Engineer: The target is a ricin-type beta-trefoil lectin domain-containing protein from Lentzea, or possibly one domain of it. The site spans several strands and neighbouring loops and helices, including the end of the chain.

Target sequence: MTSLRRISAAIALAAAATAFAGAGTSSAAITYDLLRNSHSAKCLDVADGSRDNKTAIVQYTCDASKSHQQWTLEQVGDGSDAVRLKVAHSGKCVDIWDSSQDPTADAIQYTCSATKWNQQFLVETTATGTTKFRARHSGLCLEIDGRNFDNKSKLHQNTCITHRAQEFTIG

Starting minibinder, 74 residues: MTEPVDPRNPDFSRMNRDRARELFELFRAGGEALAPQRRRIYTLISIRLGVSHRQLAGMSVDQLADALMEALRQ

Co-folded model of the target and the binder:
Amino acid sequence: MTSLRRISAAIALAAAATAFAGAGTSSAAITYDLLRNSHSAKCLDVADGSRDNKTAIVQYTCDASKSHQQWTLEQVGDGSDAVRLKVAHSGKCVDIWDSSQDPTADAIQYTCSATKWNQQFLVETTATGTTKFRARHSGLCLEIDGRNFDNKSKLHQNTCITHRAQEFTIG
Amino acid sequence: MTEPVDPRNPDFSRMNRDRARELFELFRAGGEALAPQRRRIYTLISIRLGVSHRQLAGMSVDQLADALMEALRQ
């Protein structure tokens, strides 16, 4: 029954044939999405594949086979359209360090909380079909620091602007 | 049934399965010109049902229509 939510998705995928895909979290790599930065074309990645709380979220050369680059947008479920960004390898969430209100505060992975707004993001689709993520606690947007092209450049929050460093493709 | 589906601004208050199928057929016919609208709908479904964009991209029009109707029930 609870699986119906997830299983609806699986059912939609295999409804006619498989009967129940609820089982089918079988989805190998296709169960998750990459979050690719529109500026650098690199993907959100938990640094070094660490499972520790407070590990930096960075951009890195995209590799769909790496579970620390595989993400789901999990509905918060409180009547808002906010989501948590959950990474497959650790099951942890994108978290703005210390609930900071400041521009450039780092994004880290941290144990998911049902109630912390610094782990919740509003999802905004731009006119070109990319996605911006606005942190619920601060109203600021996720961004790759410095408009940087390098691997390991950090994800942080900053004043929302129209720039590809704050835009992502989900896929 | 009386009004054609507008893929750039679909009316969810009148959405049913036939209109949802028409919407996704229009997204396929429109290709990149409608990609922003398609992605907005994919994002809605993905969030409400917990389905990845990769899974949605592999679904038939019938599967997508069912998924949209379920997401709108949320």
């Amino acid at each position: 029954m609870t699986s119906l939510r997830r299983i609806s998705a699986a059912i939609a995928l295999a409804a006619a044939a498989t009967a129940f895909a609820g089982a089918g979290t079988s989805s190998a790599a296709i169960t998750y999405d990459l979050l690719r930065n529109s500026h650098s074309a690199k993907c959100l990645d938990v640094a070094d594949g660490s499972r520790d709380n407070k590990t930096a979220i960075v951009q890195y050369t995209c590799d769909a086979s790496k579970s620390h680059q595989q993400w789901t947008l999990e509905q918060v479920g409180d009547g808002s359209d906010a989501v948590r960004l959950k990474v497959a390898h650790s099951g942890k969430c994108v978290d703005i360090w210390d609930s900071s209100q400041d521009p450039t505060a780092d994004a880290i992975q941290y144990t998911c909380s049902a109630t912390k707004w610094n782990q919740q993001f509003l999802v905004e689709t731009t006119a070109t079909g990319t996605t911006k993520f606005r942190a619920r606690h601060s109203g600021l947007c996720l961004e790759i620091d410095g408009r940087n092209f390098d691997n390991k450049s950090k994800l942080h929050q900053n004043t929302c602007i129209t720039h590809r460093a704050q835009e992502f493709t989900i896929g | 049934m009386t009004e054609p589906v507008d893929p750039r601004n679909p009316d969810f208050s009148r959405m049913n399965r036939d209109r949802a199928r028409e919407l996704f057929e229009l997204f396929r016919a429109g290709g990149e010109a409608l990609a922003p609208q398609r992605r907005r709908i994919y994002t809605l479904i993905s969030i409400r049902l917990g389905v990845s964009h990769r899974q949605l991209a592999g679904m038939s029009v019938d599967q997508l229509a069912d998924a949209l109707m379920e997401a709108l029930r949320q």

How do they meet?

Analyst: Binder helix 2 lies against target V83, V123, T125 and T128, while helix 3 meets target D33, I170 and G171. Every structure and effect here comes from computation, with nothing measured in a lab.

Engineer: With the starting binder as the reference, what does R54->H do?

Analyst: The predicted effect is negative. In helix 3, R54 rests on target G171 and hydrogen-bonds to its backbone. Histidine keeps only the backbone bond to target D33, and the binder shifts, suggesting that arginine's reach matters.

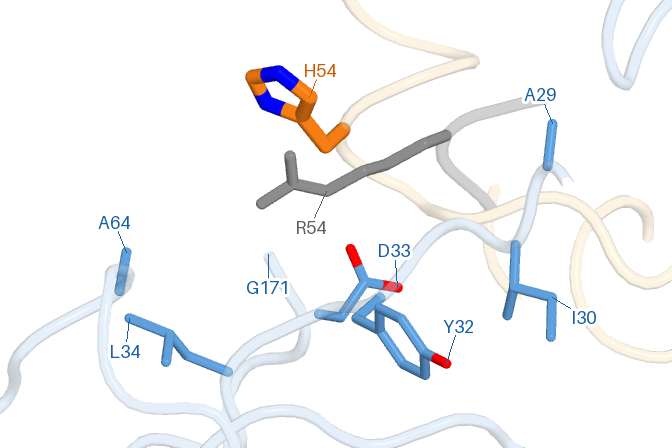
R54->H, with the old side chain gray, the new orange, and target residues including D33 and G171 blue. Throughout, dashed lines are the polar contacts of just the one model drawn; the discussion ignores those that don't recur across predictions.

Engineer: What about Q63->W/E70->V?

Analyst: The predicted effect is neutral. In helix 4, position 63 has no stable contact either way, and valine gives up only a light touch on target S8. The binder moves, but the reference stays.

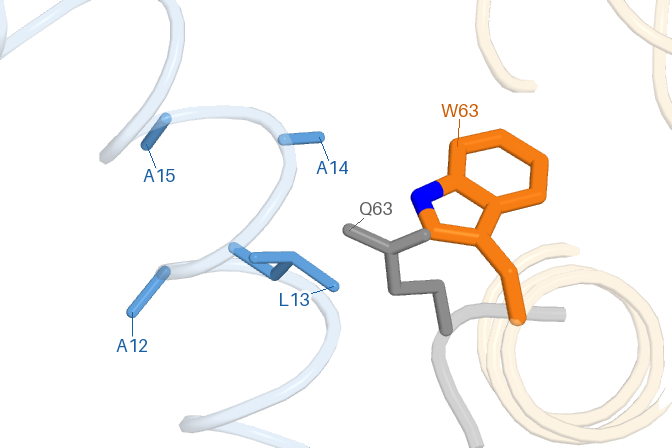
Q63->W near target A12, L13, A14 and A15.

Engineer: And E70->H/Q74->D?

Analyst: Predicted binding is essentially unchanged. The touch on target S8 goes, as does the packing of the binder's terminal Q74 against target R5, so both look dispensable.

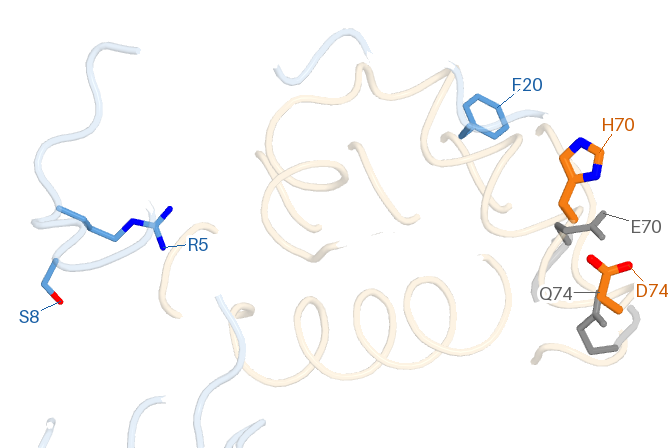
E70->H/Q74->D with target R5, S8 and F20.

Engineer: How does L49->A/Q55->A fare?

Analyst: This design is a better predicted binder and becomes the reference. Position 49 in helix 2 goes from grazing target A9 to grazing I7, while position 55 in helix 3 mostly withdraws from target T31. Smaller side chains may ease the fit, but the contacts neither explain the gain nor single out one change.

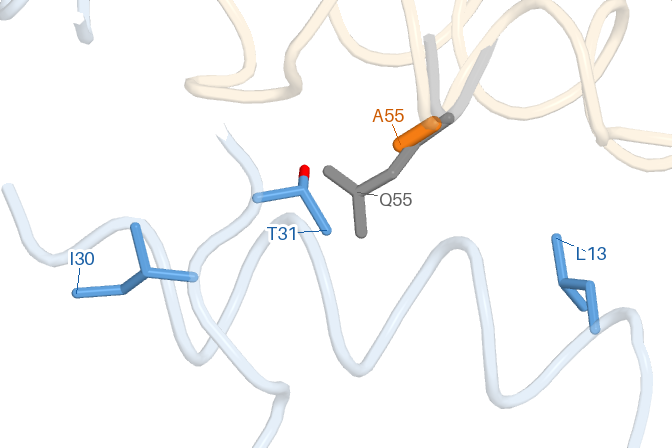
Q55->A beside target L13, I30 and T31.

Engineer: What follows from P36->N/D66->M?

Analyst: A strongly negative predicted effect. Asparagine in helix 2 keeps proline's contact with target T128 and adds G129, but methionine in helix 4 loses aspartate's packing on target L13. The binder shifts, and its S52 leaves target T31. Either change could be responsible.

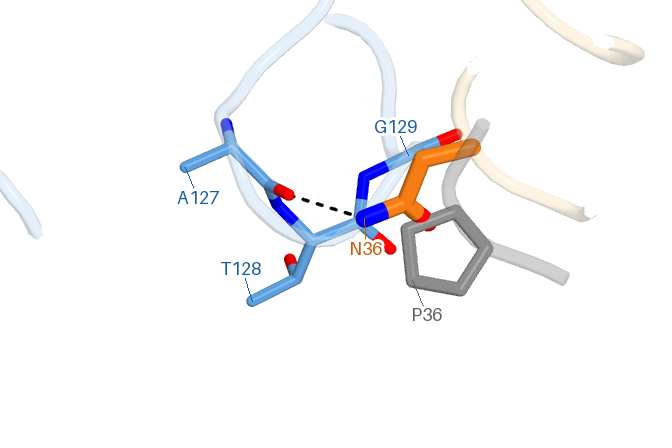
P36->N by target A127, T128 and G129.

Engineer: And from R54->E/Q63->D?

Analyst: A far poorer predicted binder, with no reliable placement on the target. Binder R54 holds target G171 in the reference, whereas Q63 has no stable partner. A negative charge near target D33 and the chain's terminal carboxylate may be repelled, though the two changes aren't separated.

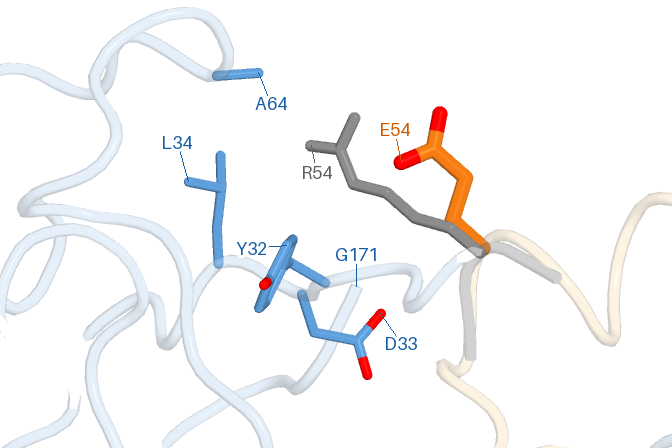
R54->E overlaid on the earlier design's pose, with target D33 and G171.

Engineer: What does R39->Y do?

Analyst: Its predicted effect is positive, making this the new reference. The arginine in helix 2 only brushes target T128 and G129. With the binder repositioned, tyrosine lies against target T125, G129, T130, T169 and I170, and hydrogen-bonds to T131 and the I170 backbone. A ring tipped with a hydroxyl seems well matched to threonines, which offer both methyl groups and polar partners.

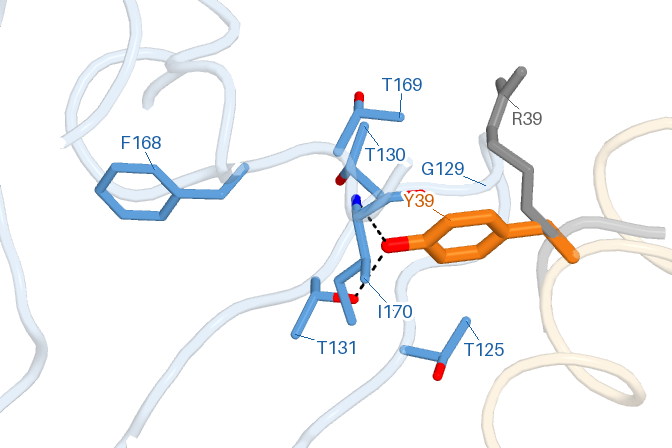
R39->Y among target T125, T130, T131 and I170.

Engineer: And the same swap further along helix 2, R48->Y?

Analyst: The prediction stays about level, so it isn't kept. A salt bridge to target D81 gives way to a hydrogen bond with it and packing on target Q75 and D81, in a shifted pose. That looks like an even trade.

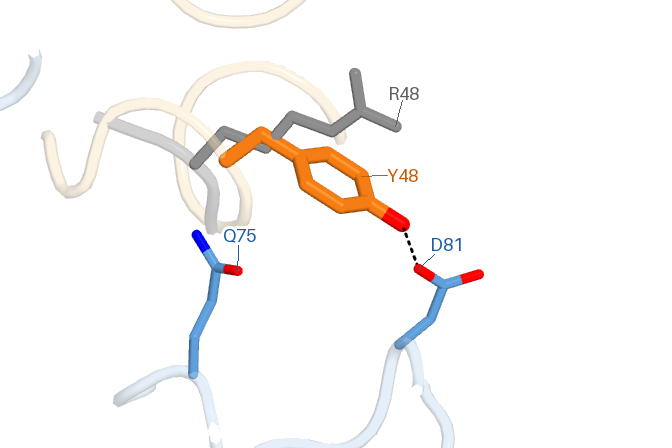
R48->Y with target Q75 and D81.

Engineer: What about Q63->F?

Analyst: It is neither a better nor a poorer predicted binder. Phenylalanine reaches target A16, where glutamine has no lasting contact. As the pose adjusts, binder V51 meets target L13 and binder E70 meets target A9. Extra contact alone apparently isn't enough.

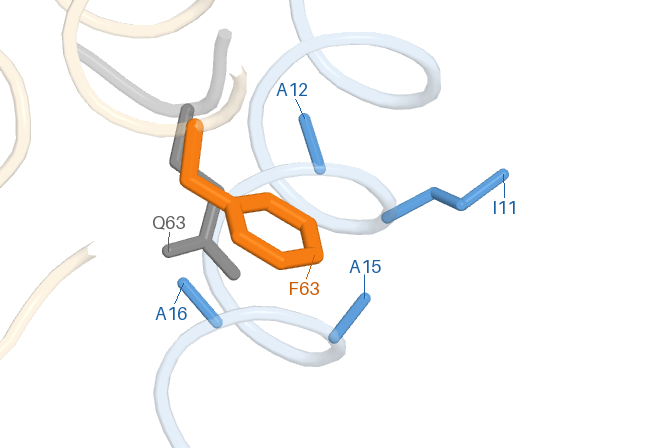
Q63->F near target I11, A12, A15 and A16.

Engineer: How does P36->E compare?

Analyst: The design is a poorer predicted binder. Glutamate retains target T128 and adds G129, and binder R40 gains a hydrogen bond to the target T126 backbone, so contacts don't explain the loss. Proline's rigidity may help shape helix 2, which would also fit the asparagine design.

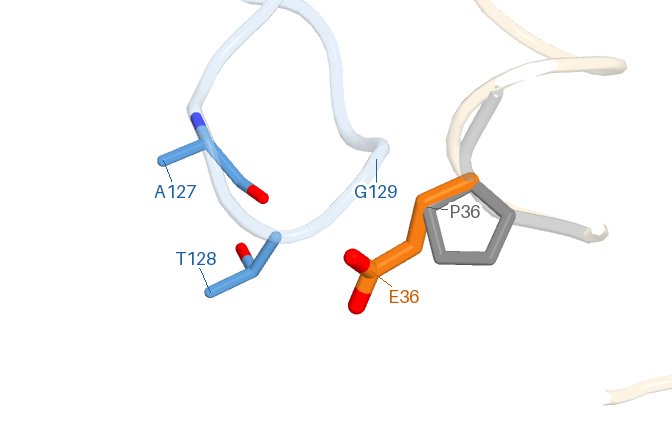
P36->E by target A127, T128 and G129, with the old binder overlaid on the new pose.

Engineer: What happens with V51->I/M59->G?

Analyst: The predicted effect is positive, and both loop changes enter the reference. Neither old residue has a stable contact. Now isoleucine packs against target F20, which glycine just grazes. The binder resettles, bringing its A55 and L56 onto that ring and its Q63 into a hydrogen bond with the target A19 backbone. A hydrophobic cluster plausibly explains the gain, though the credit belongs to the pair.

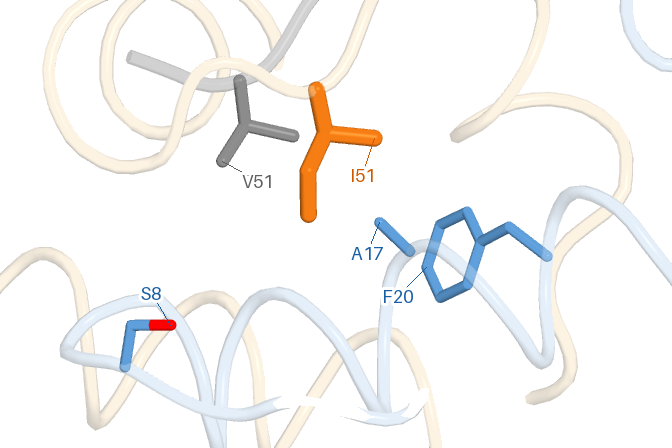
V51->I with target S8, A17 and F20.

Engineer: And I47->S/R54->L?

Analyst: This is a much poorer predicted binder, and its placement is uncertain. In the reference, I47 in helix 2 covers target V83 and V123, while binder R54 engages target I30, D33 and G171. Serine offers little hydrophobic surface and leucine's side chain cannot hydrogen-bond, so either could do harm.

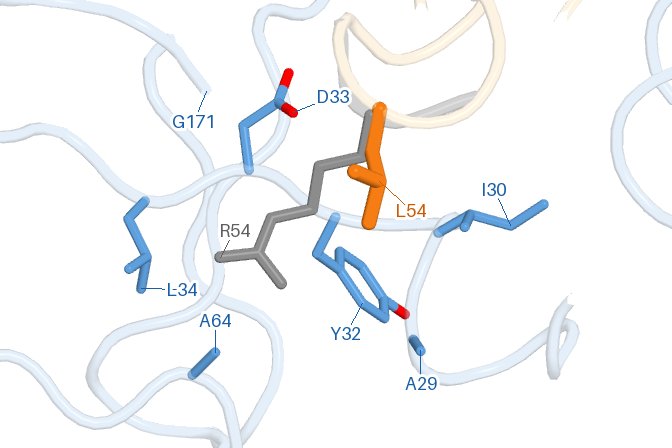
R54->L overlaid on the earlier design's pose, with target I30, D33 and G171.

Engineer: What does L64->P do?

Analyst: The predicted effect is sharply negative, leaving no dependable pose. The leucine sits against target F20. Proline probably sacrifices that packing and, lacking a backbone amide hydrogen, disrupts helix 4.

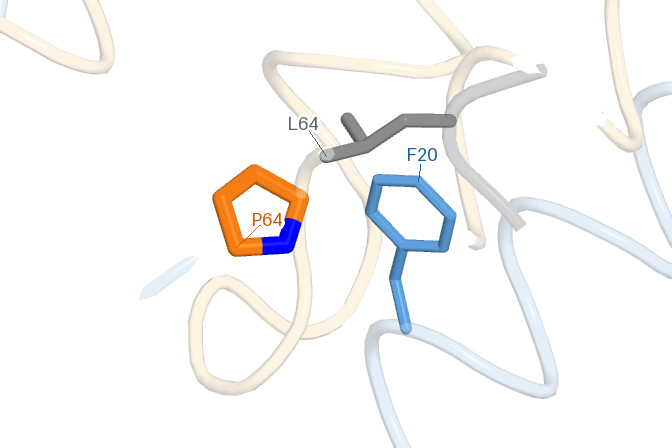
L64->P overlaid on the earlier design's pose, with target F20.

Engineer: How about H53->W?

Analyst: It makes a far poorer predicted binder. Tryptophan in helix 3 keeps the backbone bond to target D33 and packing on I170, but loses histidine's hydrogen bond to the I170 backbone. Binder Y39 also loses target T125, T130 and T131. The larger ring may unsettle that patch, and new contacts with target A127 and Q75 don't compensate.

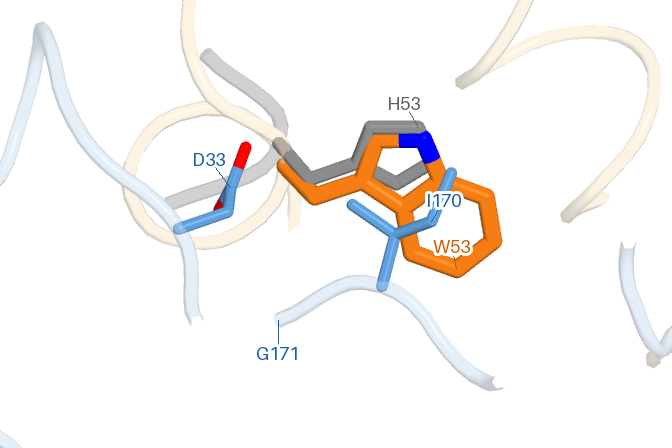
H53->W beside target D33, I170 and G171.

Engineer: And H53->N/Q63->Y?

Analyst: Here the predicted effect is negative. Asparagine preserves histidine's contacts, but tyrosine loses glutamine's hold on target A19 and F20. In the shifted pose, binder I51 and A55 leave target F20 and binder Y39 stops packing on target I170, despite gains at target T125 and T31. A weakened hydrophobic cluster may be the cause, but neither change is isolated.

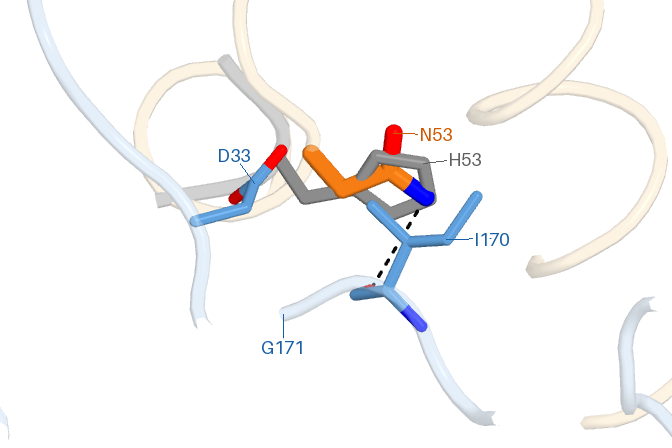
H53->N beside target D33, I170 and G171.

Engineer: What comes of S52->Q/R54->K?

Analyst: A poorer predicted binder. Glutamine in the loop adds packing on target T25 and T31, and trades serine's hydrogen bond to the target I30 backbone for one to the Y32 backbone. Lysine keeps the positive charge but loses target I30 and the hydrogen bond to G171. Although helix 2 gains some packing, binder Y39 no longer rests on target I170. Charge alone may not replace arginine, though glutamine could share the blame.

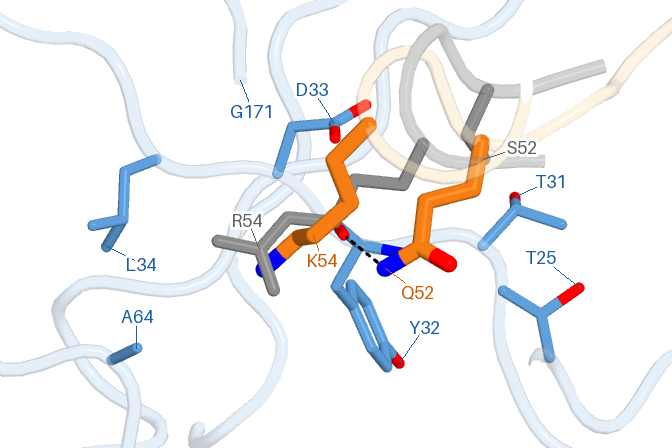
S52->Q/R54->K with target T25, T31, Y32, D33 and G171.

Engineer: And G58->L?

Analyst: The predicted effect is negligible, so glycine stays. This helix 3 position goes from skimming target A23 to skimming F20 and I30, apparently too lightly to matter.

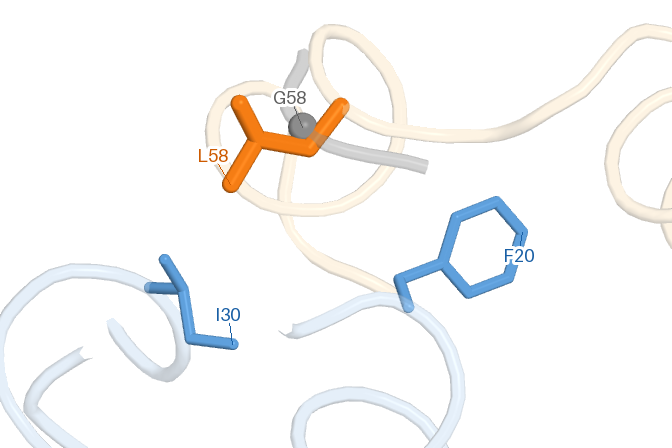
G58->L near target F20 and I30.

Engineer: Which design is best overall?

Analyst: The one carrying R39->Y/L49->A/V51->I/Q55->A/M59->G. It is a far better predicted binder than the start, with a confidently modelled interface.

Its sequence: MTEPVDPRNPDFSRMNRDRARELFELFRAGGEALAPQRYRIYTLISIRAGISHRALAGGSVDQLADALMEALRQ

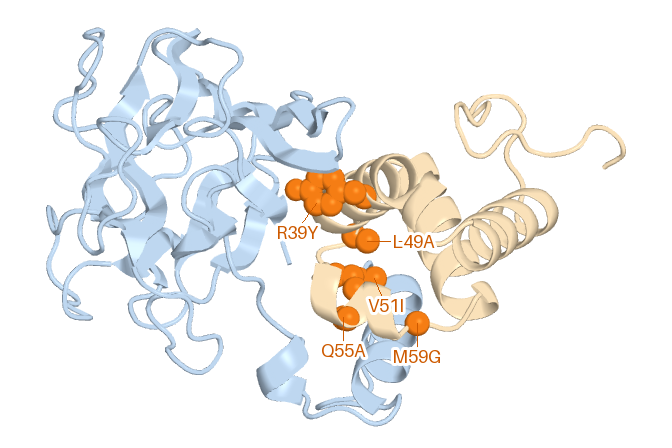
The whole final complex, with the target pale blue, the binder pale orange and side chains that differ from the start as orange spheres.

Engineer: So what does this target want from a binder?

Analyst: On helix 2, the predictions favor proline at 36, tyrosine at 39 for the target's threonine-rich patch, and a hydrophobic side chain at 47 over target V83 and V123. They favor binder H53 and R54, whose backbones bond to target D33 while their side chains reach the backbone of I170 and G171, with a small polar S52 alongside. Around target F20, they favor nonpolar binder residues I51, A55, L56 and L64, with Q63 bonding to target A19 nearby.

They argue against replacing binder P36 or R54, putting a bulky ring at 53, or placing proline at 64. Larger side chains at 58 or 63 bring no predicted gain, and added contacts don't appear to make up for disturbing the main ones.